# Antibody variants against nuclear transport factor 2

The target was nuclear transport factor 2 (nutf2) from Dictyostelium discoideum: MQSVDPQVVGVGKQFVEHYYGIFDSNRAGLTQIYQQQTTLTWEGKFLSGADAIVKHIVELPFQQTNRKINSIDCQQTYQPGIMITVTGTLIIDGEAKNQLKFVQVFNLASNNGSFLLINDFFRLVLD

The starting antibody Fv, numbered sequentially along each chain: VH: EVQLVQSGAEVKKPGESLKISCKASGYQFQNYWINWVRQMPGKGLEWMGRIYPGDSDTNYAGKFKDQVTISADKSISTAYLQWSSLKASDTAMYYCARHYDDNWGYFDYWGQGTLVTVSS VL: DIQMTQSPSSLSASVGDRVTITCRASQDIRNYLNWYQQKPGKAPKLLITWASILQTGVPSRFSGSGSGTDFTFTISSLQPEDIATYYCQQYKNLPYTFGQGTKVEIK

All structures and binding effects here were predicted by a model, and experiments might show something different.

## Heavy-chain CDR-H1 and light-chain CDR-L2

Round 1 combined heavy-chain Q30T with light-chain I53Y. Heavy-chain Gln30 had only grazed target Gln64 and Asn66, while light-chain Ile53 rested on target Pro6. Predicted affinity increased, and this variant became the running best. Heavy-chain Thr30 hydrogen-bonded to target Asn66. Light-chain Tyr53 spread across target Ser3, Pro6 and Val9 and hydrogen-bonded to the Val4 backbone. A broad ring with a polar tip probably suited that surface, although either change could have supplied the gain.

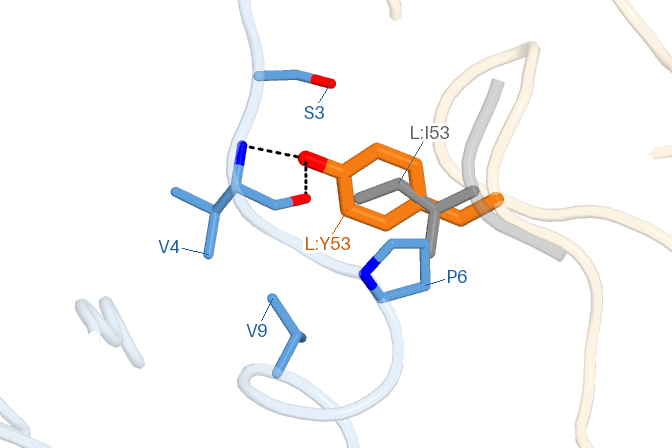
Light-chain I53Y, old side chain in gray and new in orange, with target Ser3, Val4, Pro6 and Val9 in blue. Each close-up shows one of several predicted models, with close polar atoms joined by dashes; the description keeps to bonds found in a majority of the models.

Round 2 made heavy-chain T30Q and N31D. The threonine had hydrogen-bonded to target Asn66, and the asparagine to the backbone of target Tyr20. The variant scored far below the running best and could not be placed reliably on the target. Losing the threonine's bond or adding a negative charge may have mattered, but there were no dependable contacts to judge by.

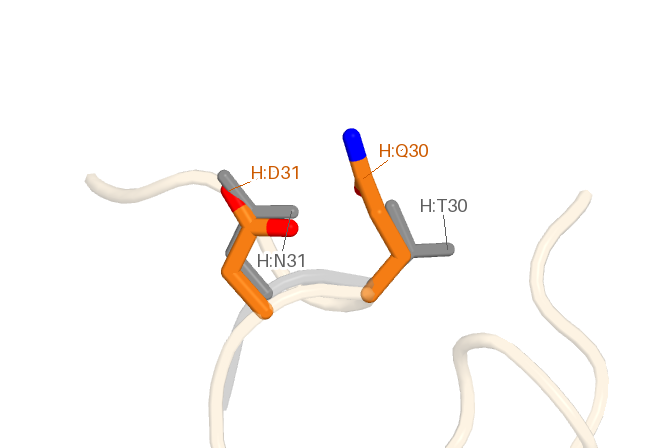
Heavy-chain T30Q and N31D, with the earlier binder superimposed on the new pose.

## Heavy-chain CDR-H3 and neighboring loops

Round 3 tried heavy-chain Y100R, replacing a ring that lay against target Glu17, Ile69 and Ile72. Predicted affinity decreased sharply. The binder shifted, and its new arginine touched target Ile69 and hydrogen-bonded to the backbone of target Arg67, bringing like charges close together. Repulsion and the loss of aromatic packing were the likely costs.

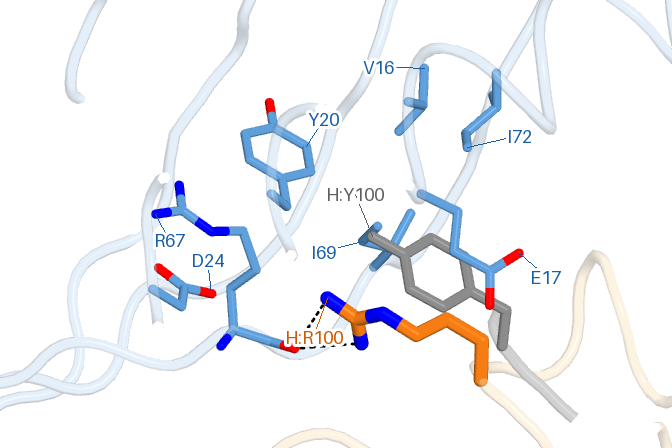
Heavy-chain Y100R among target Glu17, Arg67, Ile69 and Ile72.

In round 4 the change was heavy-chain N103Y. The asparagine had paired backbone to backbone with target Asn70, leaned on Ser71 and hydrogen-bonded to the Ile72 backbone. The variant scored about level with the running best and was not kept. Tyrosine preserved the pairing and added a hydrogen bond to target Asp73, but heavy-chain Asp102 lost its backbone bond to target Asn70. Gains and losses may have cancelled.

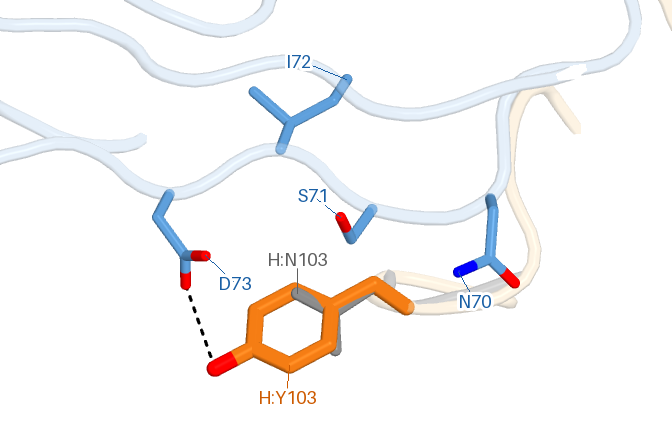
Heavy-chain N103Y beside target Asn70, Ser71, Ile72 and Asp73.

Round 5 introduced heavy-chain Y32R, where tyrosine had both packed against and hydrogen-bonded to target Glu17. This was a much poorer predicted binder, with no trustworthy bound structure. Arginine might seem a natural partner for glutamate, but the result suggested that opposite charge could not substitute for the ring's shape and hydroxyl placement.

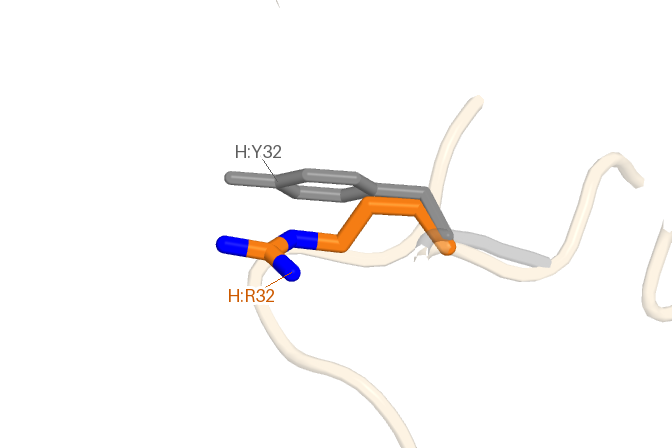
Heavy-chain Y32R, with the earlier binder superimposed on the new pose.

Round 6 made heavy-chain N103S, again replacing the asparagine that ran along target Asn70, Ser71 and Ile72. It scored above the running best and was carried forward. Serine made the same contacts, while heavy-chain Asp102 gained packing against target Asn70. The loop may have settled more closely onto the strand, though the contacts explained little of the gain.

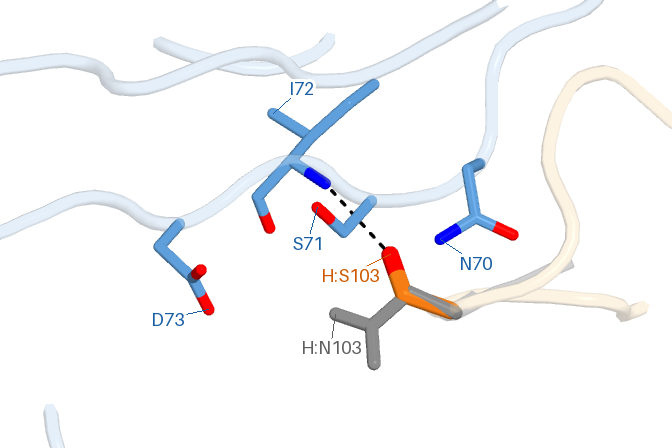
Heavy-chain N103S beside target Asn70, Ser71, Ile72 and Asp73.

## The heavy-chain loops and the light-chain flank

Round 7 joined heavy-chain Y52Q and Y100Q with light-chain T49F. Heavy-chain Tyr52 had contacted target Arg67, Lys68 and Ile91, and heavy-chain Tyr100 had covered target Glu17, Ile69 and Ile72. Light-chain Thr49, a framework residue, had no lasting contact. Predicted affinity was essentially unchanged, so the running best stood.

Heavy-chain Gln52 retained a hydrogen bond to the target Arg67 backbone but no longer reached Ile91. Heavy-chain Gln100 hydrogen-bonded to target Lys13 and still touched Ile72, while light-chain Phe49 settled onto target Pro6 and Val9. The added ring may have offset the two removed, but their effects could not be separated.

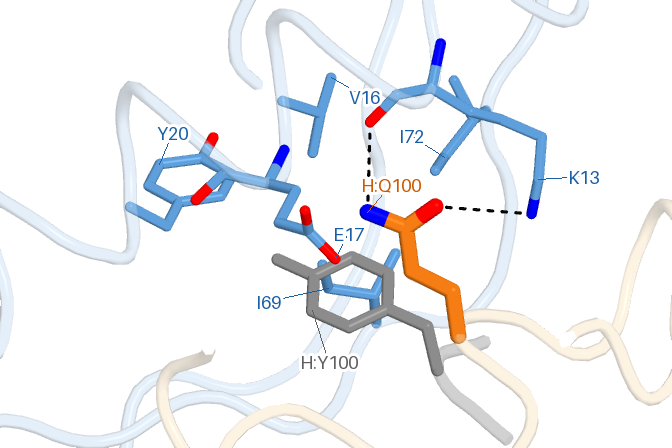
Heavy-chain Y100Q among target Lys13, Glu17, Ile69 and Ile72.

Round 8 paired heavy-chain N31H and Y100M. In the running best, the asparagine hydrogen-bonded to target Asp24 and Asn66, and the tyrosine lay on target Glu17, Ile69 and Ile72. A large decrease in predicted affinity followed, and the binding arrangement became uncertain. Histidine might have fitted the small polar site badly, or methionine might have been a poor stand-in for the ring.

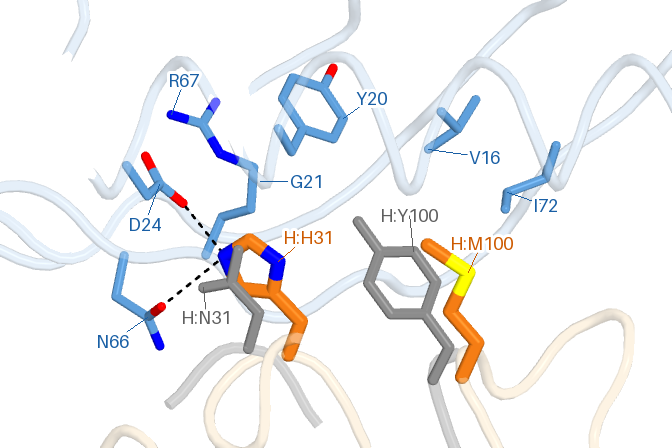
Heavy-chain N31H and Y100M with target Tyr20, Asp24, Asn66 and Ile72.

Round 9 made light-chain T49H and Y53Q. The threonine had no regular partner, whereas the tyrosine engaged target Ser3, Val4, Pro6 and Val9. The pair scored far below the running best. Light-chain His49 found no steady partner either, and light-chain Gln53 touched only target Pro6. Heavy-chain Asp102 also lost its backbone bonds to target Ile69 and Asn70. Reduced coverage of the target's N-terminal patch was a plausible cause, though neither change was tested alone.

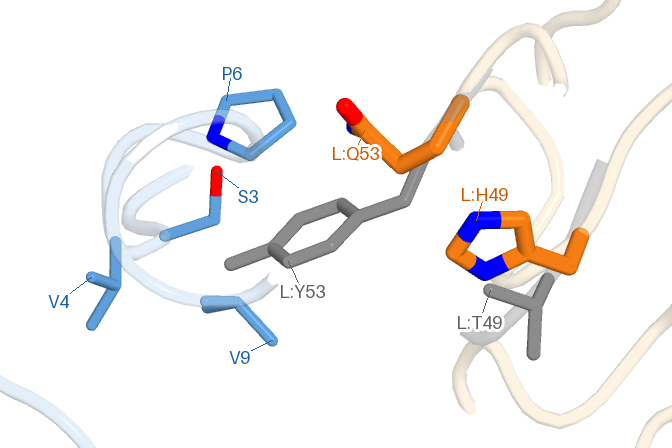
Light-chain T49H and Y53Q with target Ser3, Val4, Pro6 and Val9.

## The edges of the interface

Round 10 brought together heavy-chain Q28R and D102E with light-chain T49Y. Heavy-chain Gln28 had skimmed target Gly21, Asp24 and Ser25, heavy-chain Asp102 had paired with the backbone of target Ile69 and Asn70, and light-chain Thr49 still lacked a stable contact. The result was a better predicted binder and became the running best.

Heavy-chain Arg28 lay against target Asp24 and Ser25, hydrogen-bonding to the Asp24 backbone. Heavy-chain Glu102 repeated the aspartate's contacts. Light-chain Tyr49 hydrogen-bonded to the backbone of target Pro6 and packed against Val9. Added contact at either edge could have helped.

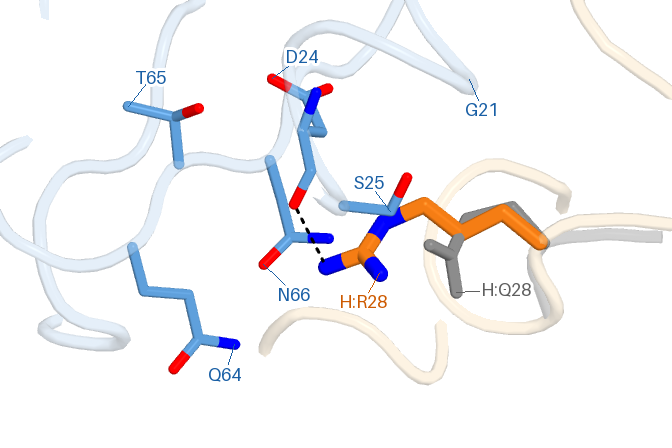
Heavy-chain Q28R near target Gly21, Asp24 and Ser25.

Round 11 made heavy-chain R28Q alone, removing the arginine that lay on target Asp24 and Ser25. Predicted affinity held about steady, and the running best kept arginine. Glutamine again only brushed the target, so the arginine's contacts seemed to add little. The preceding gain therefore probably came from light-chain T49Y, heavy-chain D102E or both.

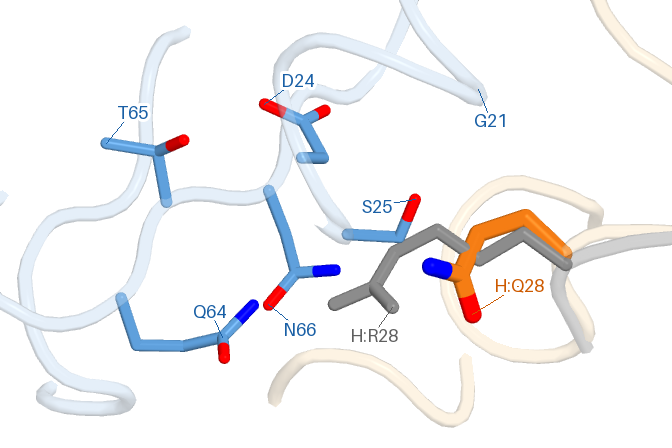
Heavy-chain R28Q near target Gly21, Asp24 and Ser25.

## Along the target strand from Lys68 to Ile72

Round 12 combined heavy-chain E102D and W104R. The glutamate had paired with the backbone of target Ile69 and Asn70, while the tryptophan rested on target Val9 and hydrogen-bonded to the Ile72 backbone. The variant was a far poorer predicted binder and lacked a credible bound position. Since earlier running bests had carried the aspartate, suspicion fell mainly on exchanging a large ring for a charge beside nonpolar residues.

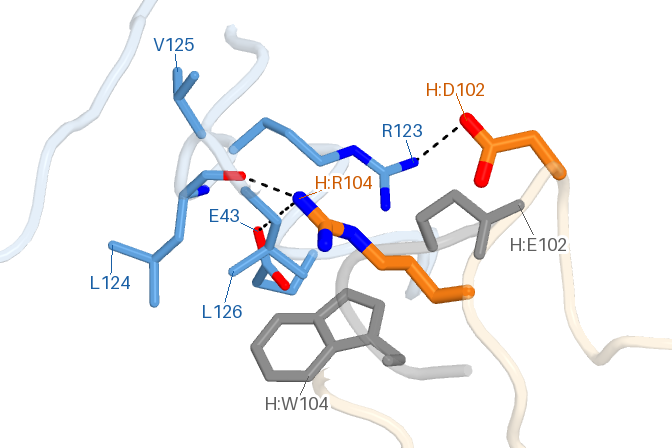
Heavy-chain E102D and W104R with target Glu43, Arg123 and Leu126, the earlier binder superimposed on the new pose.

Round 13 made heavy-chain D57H and S103L together with light-chain Y49K. The aspartate had formed a salt bridge with target Lys68, the serine had followed target Asn70 through Ile72, and the tyrosine had met target Pro6 and Val9. Predicted affinity decreased greatly, and no reliable complex emerged. Possible causes included the missing salt bridge, a charge beside the nonpolar patch, or leucine's bulk.

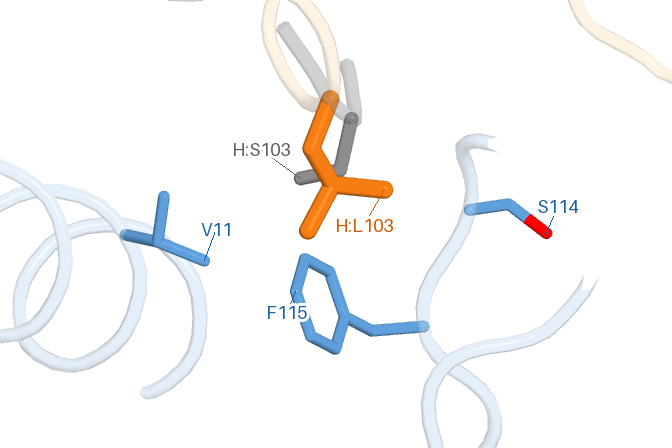
Heavy-chain S103L with target Val11, Ser114 and Phe115, the earlier binder superimposed on the new pose.

Round 14 applied heavy-chain S103L by itself, at the serine adjoining target Asn70, Ser71 and Ile72. It scored on a par with the running best and was not adopted. Leucine lost the hydrogen bond to target Ile72 but kept the backbone pairing with Asn70, which may explain why this position accepted varied side chains. That pointed to heavy-chain D57H, light-chain Y49K or both in the previous decrease.

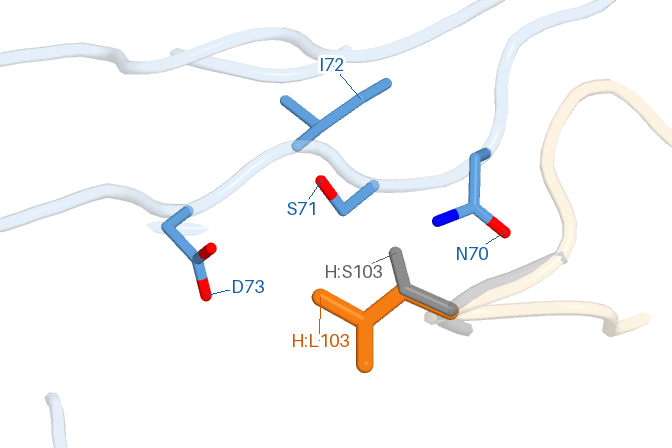
Heavy-chain S103L beside target Asn70, Ser71, Ile72 and Asp73.

## The whole interface

The overall best came from round 10 and scored far above the start. It carried heavy-chain Q28R, Q30T, D102E and N103S, plus light-chain T49Y and I53Y.

Its sequence: VH: EVQLVQSGAEVKKPGESLKISCKASGYRFTNYWINWVRQMPGKGLEWMGRIYPGDSDTNYAGKFKDQVTISADKSISTAYLQWSSLKASDTAMYYCARHYDESWGYFDYWGQGTLVTVSS VL: DIQMTQSPSSLSASVGDRVTITCRASQDIRNYLNWYQQKPGKAPKLLIYWASYLQTGVPSRFSGSGSGTDFTFTISSLQPEDIATYYCQQYKNLPYTFGQGTKVEIK

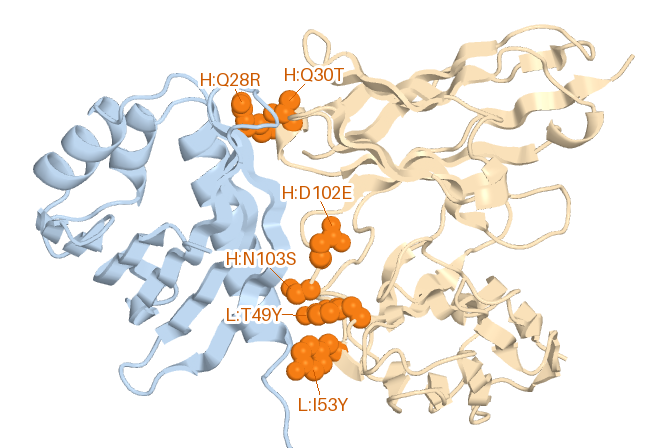
The final complex, with the target pale blue, the binder pale orange and side chains differing from the start as orange spheres.

The predictions favored tyrosines at light-chain positions 49 and 53 over target Pro6 and Val9, and aromatic rings at heavy-chain Tyr32, Tyr100 and Trp104 against the target's helix and neighboring strand. They also favored small hydrogen-bonding residues at heavy-chain 30 and 31 near target Asn66, and an acid at heavy-chain 57 facing target Lys68. Of these, only heavy-chain 32 and 100 were changed singly, so the other preferences were less certain.

Heavy-chain 102 and 103 held the target strand through backbone bonds. Serine scored above asparagine at 103, with leucine about equal to serine, while heavy-chain 28 accepted arginine or glutamine. The clearest thing to avoid, by these predictions, was trading an interface ring for a positively charged side chain, even beside an acidic target residue.